# Nanobody substitutions against an HTH cro/C1-type domain-containing protein

The target is an HTH cro/C1-type domain-containing protein from Coriobacteriales.

Target sequence: MTHPASPIFRAMKDSAYTTFLAGLGRRLGAVRRSRGLSQERVAQMLDMDRVSIGYIEQGRRSPRLATLYRLATLYDVRVTDFFDFEETADEVLGRLVDDGPEA

Starting nanobody, the first baseline: QVQLVESGGGLVQAGGSLRLSCAASGLTVSEYTMGWFRQAPGKEREFVAAIAKDGLTSYADSVKGRFTISRDNSKNTQYLQMNSLKPEDTAVYYCAAAEGFGLRTREYYKYWGQGTQVTVSS

Computed backbone of the complex, before any changes:
Amino acid sequence: MTHPASPIFRAMKDSAYTTFLAGLGRRLGAVRRSRGLSQERVAQMLDMDRVSIGYIEQGRRSPRLATLYRLATLYDVRVTDFFDFEETADEVLGRLVDDGPEA
Amino acid sequence: QVQLVESGGGLVQAGGSLRLSCAASGLTVSEYTMGWFRQAPGKEREFVAAIAKDGLTSYADSVKGRFTISRDNSKNTQYLQMNSLKPEDTAVYYCAAAEGFGLRTREYYKYWGQGTQVTVSS
């Protein structure tokens, strides 16, 4: 019944995508704050559920492409500006292991 | 009275570099989104680069990786470092400042300099 995926593909897929979403979420939050907007205000302006904005910025929900487009328009940036981060699975894991210099 | 004054333009060979400066008076660059636009003969003024109050930057695709916007708050000045210049970068470059949400969209920019010519020869 199961169609086994390569162990390497499965492990890399889950970790890499989660890491990517975390990076994207952080970047989206940074851009929003740079524009001086609260999550609630963004939700109101886009007629979206406020909780959805929060989950997206936490990396707990994948944003739809349409959502990214509307956010980019609202923030007056390019959609590609949301992907201006260099976090990969290895880079994010390395940063977490390094503990950072301060809290 | 807000005044933005560009400097650093000139003639340069393709592949060369220039640094443009924009000295501001009547506003504090750290409290505004600061931008660079350019206009080639017969074309509309187009976005080049911007830096928001908190340091968020955005670039036109045609210059990304070659141009770097920055500012020095102590000198109330913003800069555009232009590397690997191409003939298609030839234009009058304008410093500008936006209020509110503006970053890339020209219509958000309220204050404009007089422009400085950049000419890139092949």

Every structure and every change in binding described here is computed by a structure prediction model, not measured in an experiment. Residues are numbered sequentially along each chain.

## G102D

Computationally, the binder carrying G102D binds unfavorably compared with the baseline, which stays as it was. G102 lies in CDR3, where its backbone hydrogen-bonds to the target's R35. With aspartate there, the model no longer places the residue confidently, so no replacement contact can be read. An acidic group might be expected to suit the basic R35, yet the prediction worsens. A likely reason is that any side chain crowds a spot where glycine has none.

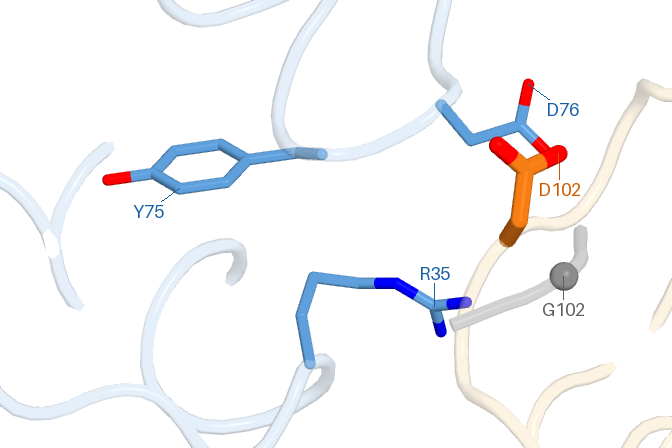
Close-up of G102D, laid onto the earlier design's pose, with the old side chain in gray, the new one in orange and target residues R35, Y75 and D76 in blue. In every panel, a dashed line is a polar contact in that particular model; only those that persist from model to model count as bonds in the text.

## L103R

As far as binding the target goes, L103R is predicted to be detrimental, and the baseline is kept. L103, also in CDR3, uses its backbone to hydrogen-bond to D76, in a loop of the target. The position of R103 is too uncertain to say whether that bond survives. Arginine could in principle attract the acidic D76, but any such gain does not show. The inference is that a long, charged side chain suits this position less well than leucine.

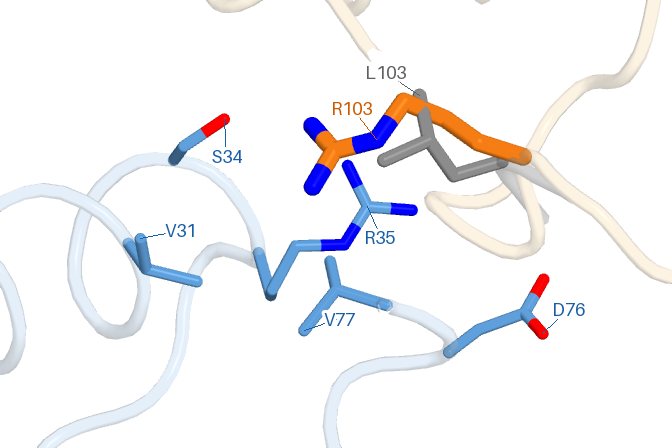
Close-up of L103R, laid onto the earlier design's pose, with target residues V31, S34, R35, D76 and V77.

## S58Y/F101I/R104A

When S58Y/F101I/R104A is applied, contact with the target is expected to weaken, so none of the three is carried forward. In the baseline, S58 in CDR2 hydrogen-bonds to the target's D81. F101 in CDR3 packs against R35 and L37 and makes a backbone hydrogen bond to R35. R104, also in CDR3, packs along D76, V77 and R78 while its backbone hydrogen-bonds to D76. None of the replacements is placed with confidence. Alanine is much shorter than arginine and probably gives up most of that packing, but three changes made together cannot be told apart.

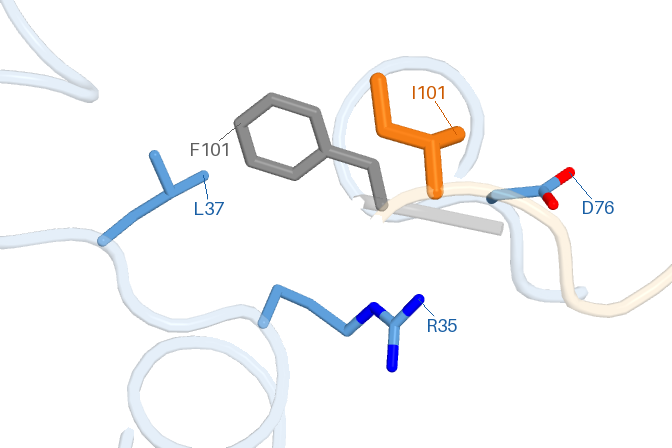
Close-up of F101I, laid onto the earlier design's pose, with target residues R35, L37 and D76.

## G102Y

Computationally, the binder carrying G102Y binds less favorably than the baseline, which remains in place. The residue being replaced is the CDR3 glycine whose backbone hydrogen-bonds to R35. The model gives no reliable position for Y102. Tyrosine is large and aromatic, and its bulk probably disturbs a stretch of loop that sits close to the target through its backbone.

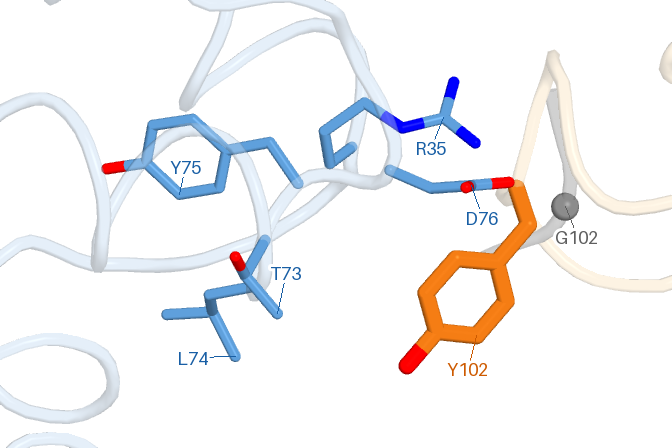
Close-up of G102Y, laid onto the earlier design's pose, with target residues R35, T73, L74, Y75 and D76.

## L56Q

L56Q is predicted to be detrimental to binding the target, and the baseline does not change. L56 is in CDR2 and packs against V31 and S34 on a helix of the target. Where Q56 would sit is unclear in the model. Glutamine is similar in length to leucine but polar, so the plausible cost is the loss of a greasy contact with V31.

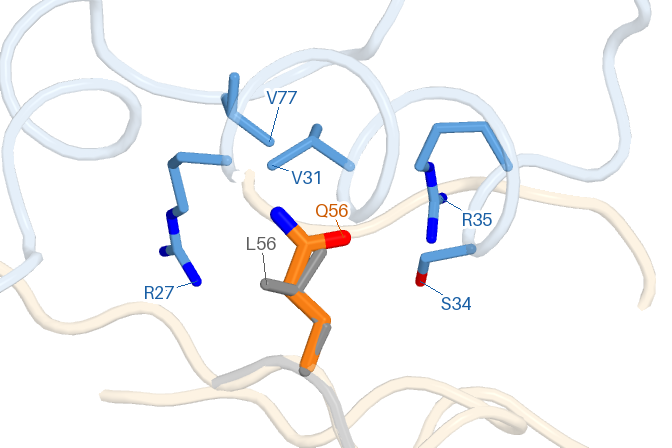
Close-up of L56Q, laid onto the earlier design's pose, with target residues R27, V31, S34, R35 and V77.

## Y59E/F101W/L103K

With Y59E/F101W/L103K applied, contact with the target should weaken, by the model's estimate, and the baseline stands. Y59 in CDR2 makes only marginal contact with R78. F101 packs on R35 and L37 and bonds to R35 through its backbone, while the backbone of L103 bonds to D76. All three new residues lack a dependable placement. Glutamate near R78 pairs opposite charges, which could have helped, but no benefit emerges from the set. The contacts do not show which substitution is responsible.

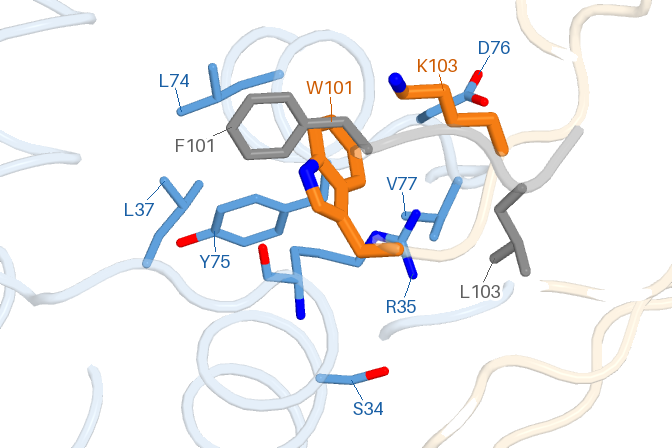
Close-up of F101W and L103K, laid onto the earlier design's pose, with target residues S34, R35, L37, L74, Y75, D76 and V77.

## L103Q

Computationally, the binder carrying L103Q binds unfavorably compared with the baseline, which is retained. The CDR3 leucine's listed contact is a backbone hydrogen bond to D76, a bond that does not itself depend on the side chain. Even so, the model cannot position Q103 with confidence. Glutamine carries no charge, so charge alone does not account for the poor result of L103R; polarity at this position is a more consistent explanation.

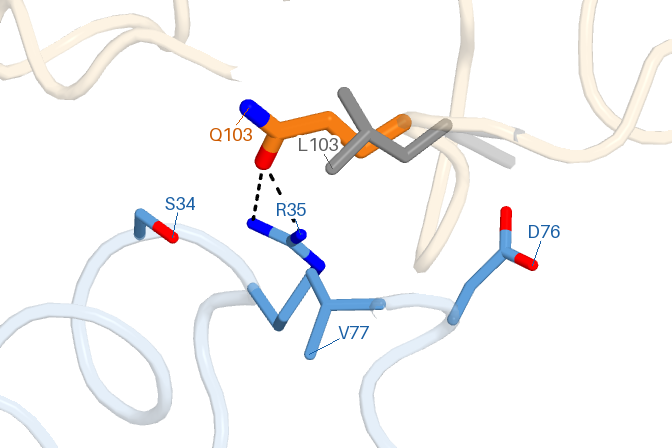
Close-up of L103Q, with target residues S34, R35, D76 and V77.

## G102P

As far as binding the target goes, G102P is detrimental in the prediction, and the baseline keeps its glycine. The backbone hydrogen bond between G102 and R35 can no longer be confirmed, because P102 has no trustworthy placement. Proline is compact but rigid, whereas glycine is the most flexible residue. The loop may need that freedom to reach R35.

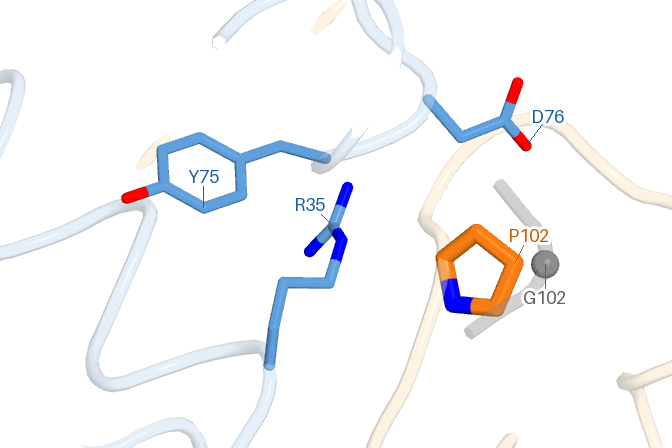
Close-up of G102P, with target residues R35, Y75 and D76.

## L56I

When L56I is applied, contact with the target is predicted to weaken, and leucine stays in the baseline. L56 packs against V31 and S34 from CDR2, and the model leaves I56 without a clear position. Isoleucine is as nonpolar as leucine and the same size, but it branches closer to the backbone. Side-chain shape therefore seems to matter here as well as greasiness.

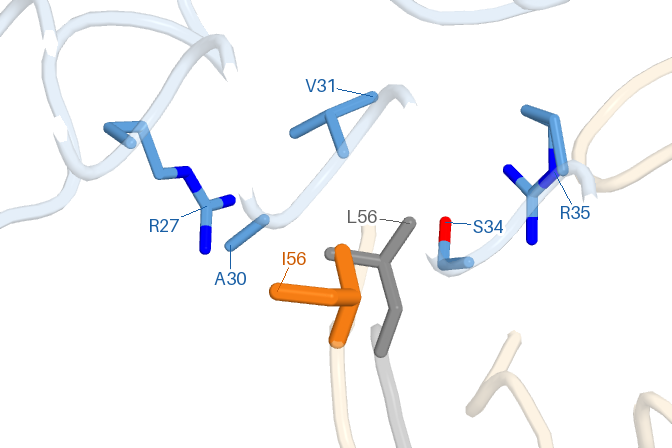
Close-up of L56I, with target residues R27, A30, V31, S34 and R35.

## L56Y/S58F/F101R

Computationally, the binder carrying L56Y/S58F/F101R binds far more favorably than the baseline, and all three substitutions are carried forward. Y56 hydrogen-bonds to R27 and packs on R27, A30 and S34, where L56 had touched V31 and S34. F58 gives up the serine's hydrogen bond to D81 and packs instead on V31, S34 and V77. R101 keeps the backbone hydrogen bond to R35 and the packing on L37, but no longer packs on R35.

Nearby, A52 now packs on S34, L103 packs on R35, and R104 gains a backbone-to-backbone hydrogen bond with D76 while losing its packing there. D54 loses its hydrogen bond to S34. The nonpolar surface gained by F58 is a plausible contributor, though the three substitutions are not separated here.

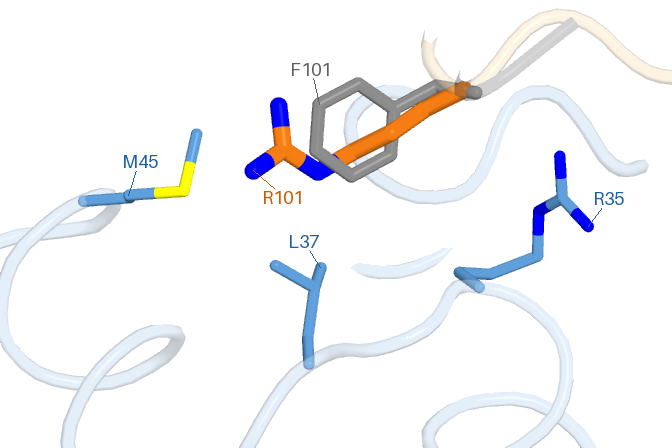
Close-up of F101R, with target residues R35, L37 and M45.

## Y56T/F58R/R104Y

Y56T/F58R/R104Y is predicted to be strongly detrimental to binding the target, and the baseline keeps Y56, F58 and R104. Those residues provide, in turn, a hydrogen bond and packing at R27, packing on V31, S34 and V77, and a salt bridge with D81. R104 also bonds to D76 through its backbone and packs on V77 and R78, despite carrying the same charge as R78. The model finds no firm position for any of the replacements. Tyrosine cannot form the arginine's salt bridge, which is one likely loss among several.

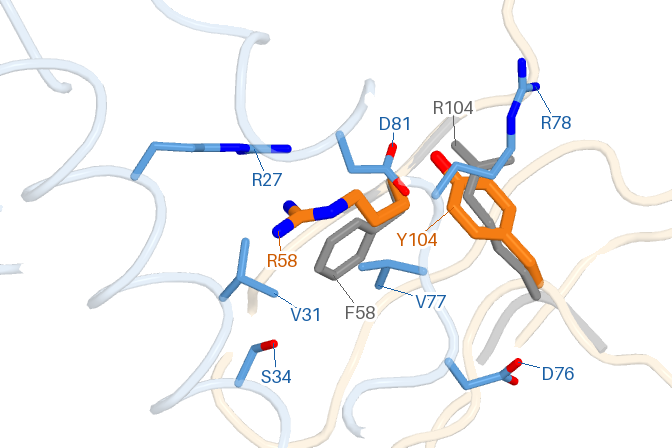
Close-up of R104Y and F58R, laid onto the earlier design's pose, with target residues R27, V31, S34, D76, V77, R78 and D81.

## F58R/L103V/T105I

With F58R/L103V/T105I applied, contact with the target should weaken greatly, according to the model, and the baseline is unchanged. F58 packs on V31, S34 and V77. L103 packs on R35 and V77 and bonds to D76 through its backbone. T105 in CDR3 hydrogen-bonds to D76 through both its backbone and its side chain. None of the new side chains settles into a confident position. Isoleucine cannot make the threonine's side-chain hydrogen bond, but how the loss divides among the three is unknown.

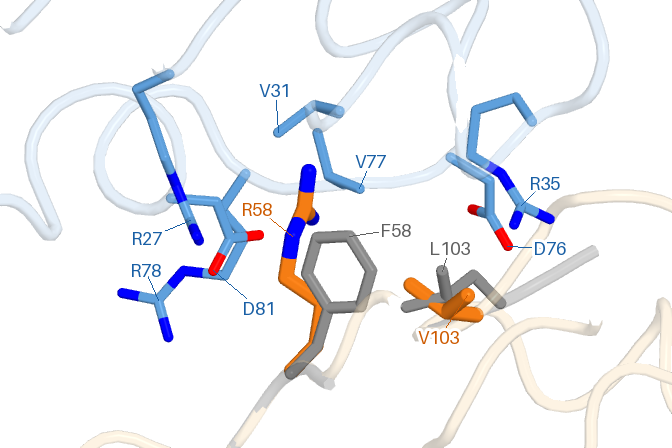
Close-up of F58R and L103V, laid onto the earlier design's pose, with target residues R27, V31, R35, D76, V77, R78 and D81.

## Y56L

Computationally, the binder carrying Y56L binds favorably compared with the baseline, so leucine returns to position 56 and is carried forward. Y56 had hydrogen-bonded to R27 and packed on R27, A30 and S34. L56 loses the hydrogen bond and packs on A30, V31 and S34, while F58 no longer packs on S34. A smaller, fully nonpolar side chain probably suits A30 and V31 better, enough to outweigh the lost hydrogen bond.

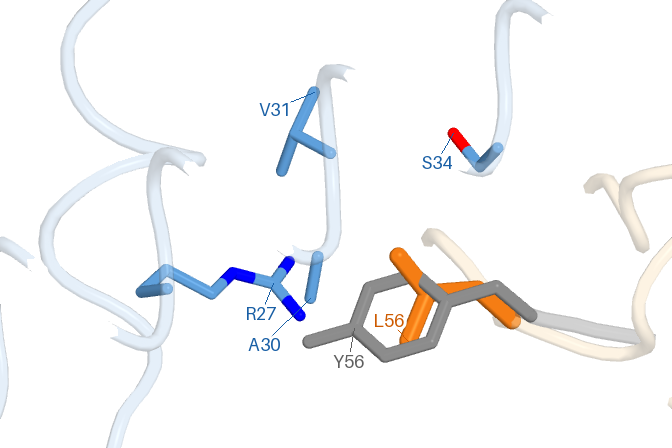
Close-up of Y56L, with target residues R27, A30, V31 and S34.

## G102L/L103M/T105I

As far as binding the target goes, G102L/L103M/T105I is predicted to be highly detrimental, and the baseline holds. Three neighboring CDR3 contacts are at stake: the backbone bond from G102 to R35, the packing of L103 on R35, D76 and V77 along with its backbone bond to D76, and the paired hydrogen bonds from T105 to D76. The model places none of the substitutes reliably. Isoleucine's inability to hydrogen-bond through its side chain may contribute, but the individual effects stay unresolved.

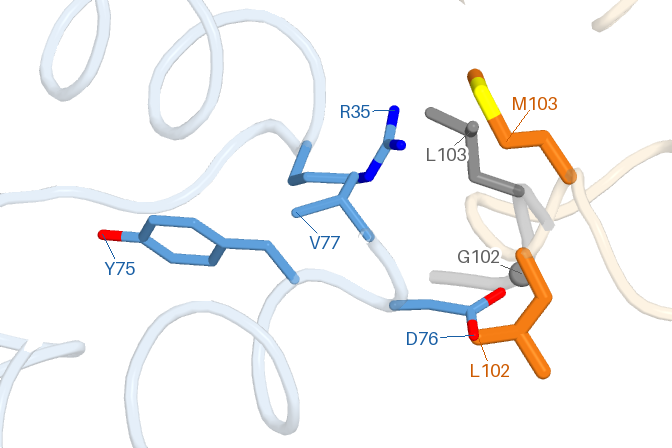
Close-up of L103M and G102L, with target residues R35, Y75, D76 and V77.

## A52H/T57V/R104G

When A52H/T57V/R104G is applied, contact with the target is expected to weaken severely, and the baseline is kept. A52 in CDR2 packs on S34, and T57, also in CDR2, makes only slight contact with R27. R104 contributes much more: a salt bridge with D81, packing on V77 and R78, and backbone hydrogen bonding to D76. No replacement has a secure placement. Glycine has no side chain with which to reach D81, so R104G is a reasonable suspect, though not an isolated one.

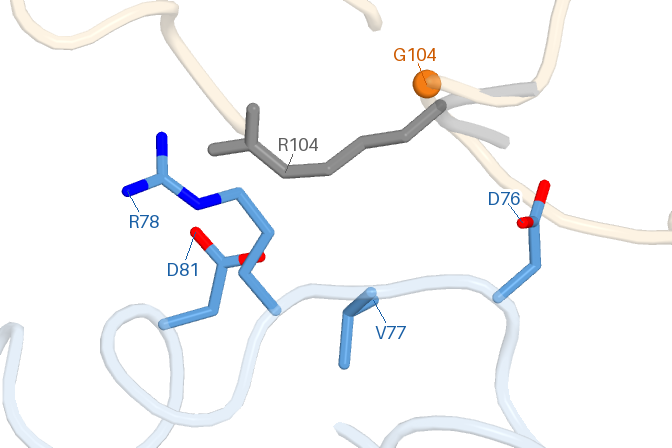
Close-up of R104G, laid onto the earlier design's pose, with target residues D76, V77, R78 and D81.

## D54W

Computationally, the binder carrying D54W binds far less favorably than the baseline, which retains aspartate. D54 in CDR2 packs on S34. W54 is placed, and it touches both S34 and G36, so the listed contacts increase even as predicted binding drops. The contacts do not explain this result; the bulk of tryptophan may carry a cost that they do not show.

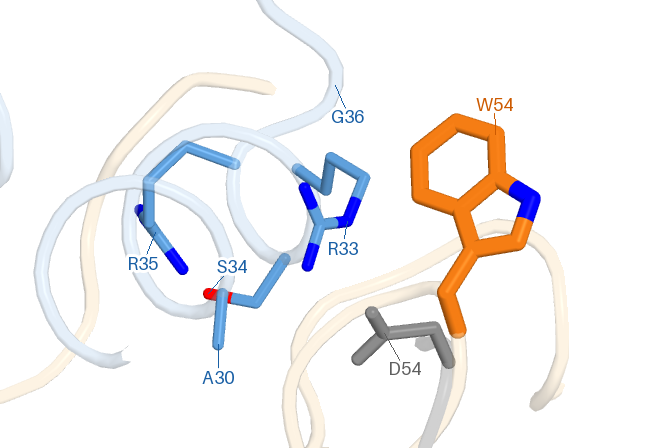
Close-up of D54W, with target residues A30, R33, S34, R35 and G36.

## G102R

G102R is predicted to be strongly detrimental to binding the target, and glycine stays in the baseline. Here the change can be seen: the backbone hydrogen bond from position 102 to R35 disappears, and R102 packs on D76 instead. Y108, another CDR3 residue, loses its own packing on D76. Contact with an acidic residue does not make up for these losses, probably because the bulky arginine displaces what was already there.

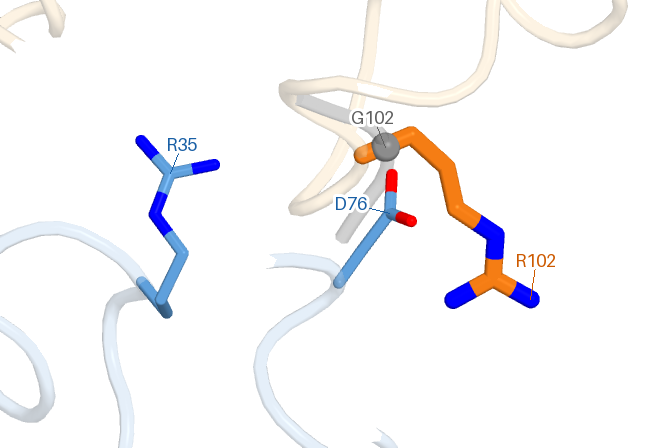
Close-up of G102R, with target residues R35 and D76.

## R101F

With R101F applied, contact with the target should persist essentially unchanged, by the model's estimate, and the baseline keeps R101. Both residues make a backbone hydrogen bond to R35 and pack on L37. The backbone bond does not rely on side-chain identity, and both side chains are long enough to reach L37, which probably explains the near tie.

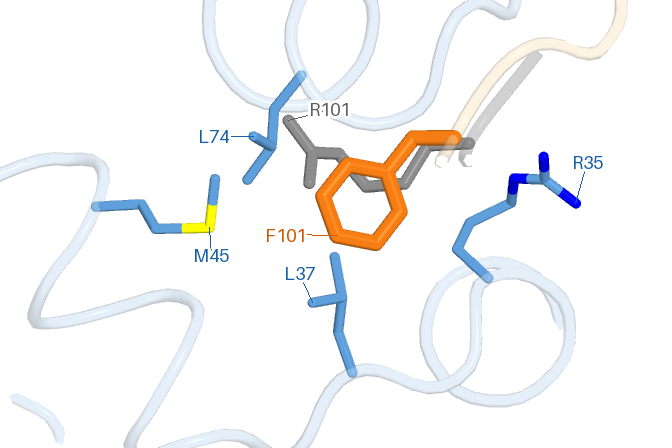
Close-up of R101F, with target residues R35, L37, M45 and L74.

## Overall best design

The best design overall is the baseline that remains. It differs from the starting nanobody by S58F and F101R, and its interface is predicted with confidence.

Final sequence: QVQLVESGGGLVQAGGSLRLSCAASGLTVSEYTMGWFRQAPGKEREFVAAIAKDGLTFYADSVKGRFTISRDNSKNTQYLQMNSLKPEDTAVYYCAAAEGRGLRTREYYKYWGQGTQVTVSS

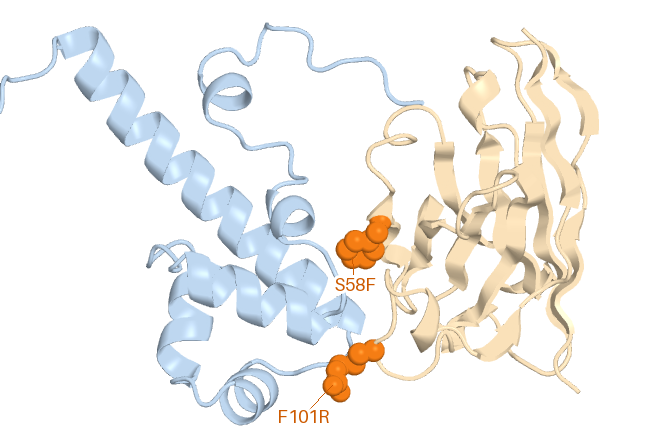
The whole final complex, with the target in pale blue, the binder in pale orange and the side chains that differ from the start shown as orange spheres.

## What this target wants from a binder

The predictions favor a nonpolar CDR2 patch against A30, V31 and V77. Leucine is preferred at position 56: glutamine and isoleucine each do worse alone, and tyrosine gives way to leucine once F58 is present. Phenylalanine is favored at 58. The R101F variant differs from the starting nanobody only by S58F yet is predicted to bind about as well as the final design, so S58F appears to account for most of the gain. Arginine at 58 appears only in losing combinations, as does tyrosine. At 54, aspartate is preferred to tryptophan.

In CDR3, position 102 should stay glycine. Aspartate, tyrosine, proline and arginine are each predicted to be worse on their own, whatever their charge. Leucine is favored at 103, with arginine and glutamine both worse individually; lysine, valine and methionine were tried only alongside other changes. Position 101 tolerates either arginine or phenylalanine when F58 is present.

T105 and R104 meet the target's acidic residues, T105 by hydrogen bonds to D76 and R104 by a salt bridge with D81. Keeping both is sensible, but their replacements always came in combinations, so their separate worth is uncertain. D61 and K64, in the framework, form predicted salt bridges with R78 and D84, and neither was varied.

The main things to avoid are side chains at 102, polar replacements at 56 and 103, and added bulk at 54. An extra contact or a matching charge is not enough by itself: D54W and G102R both gain a contact, and both are predicted to bind far worse.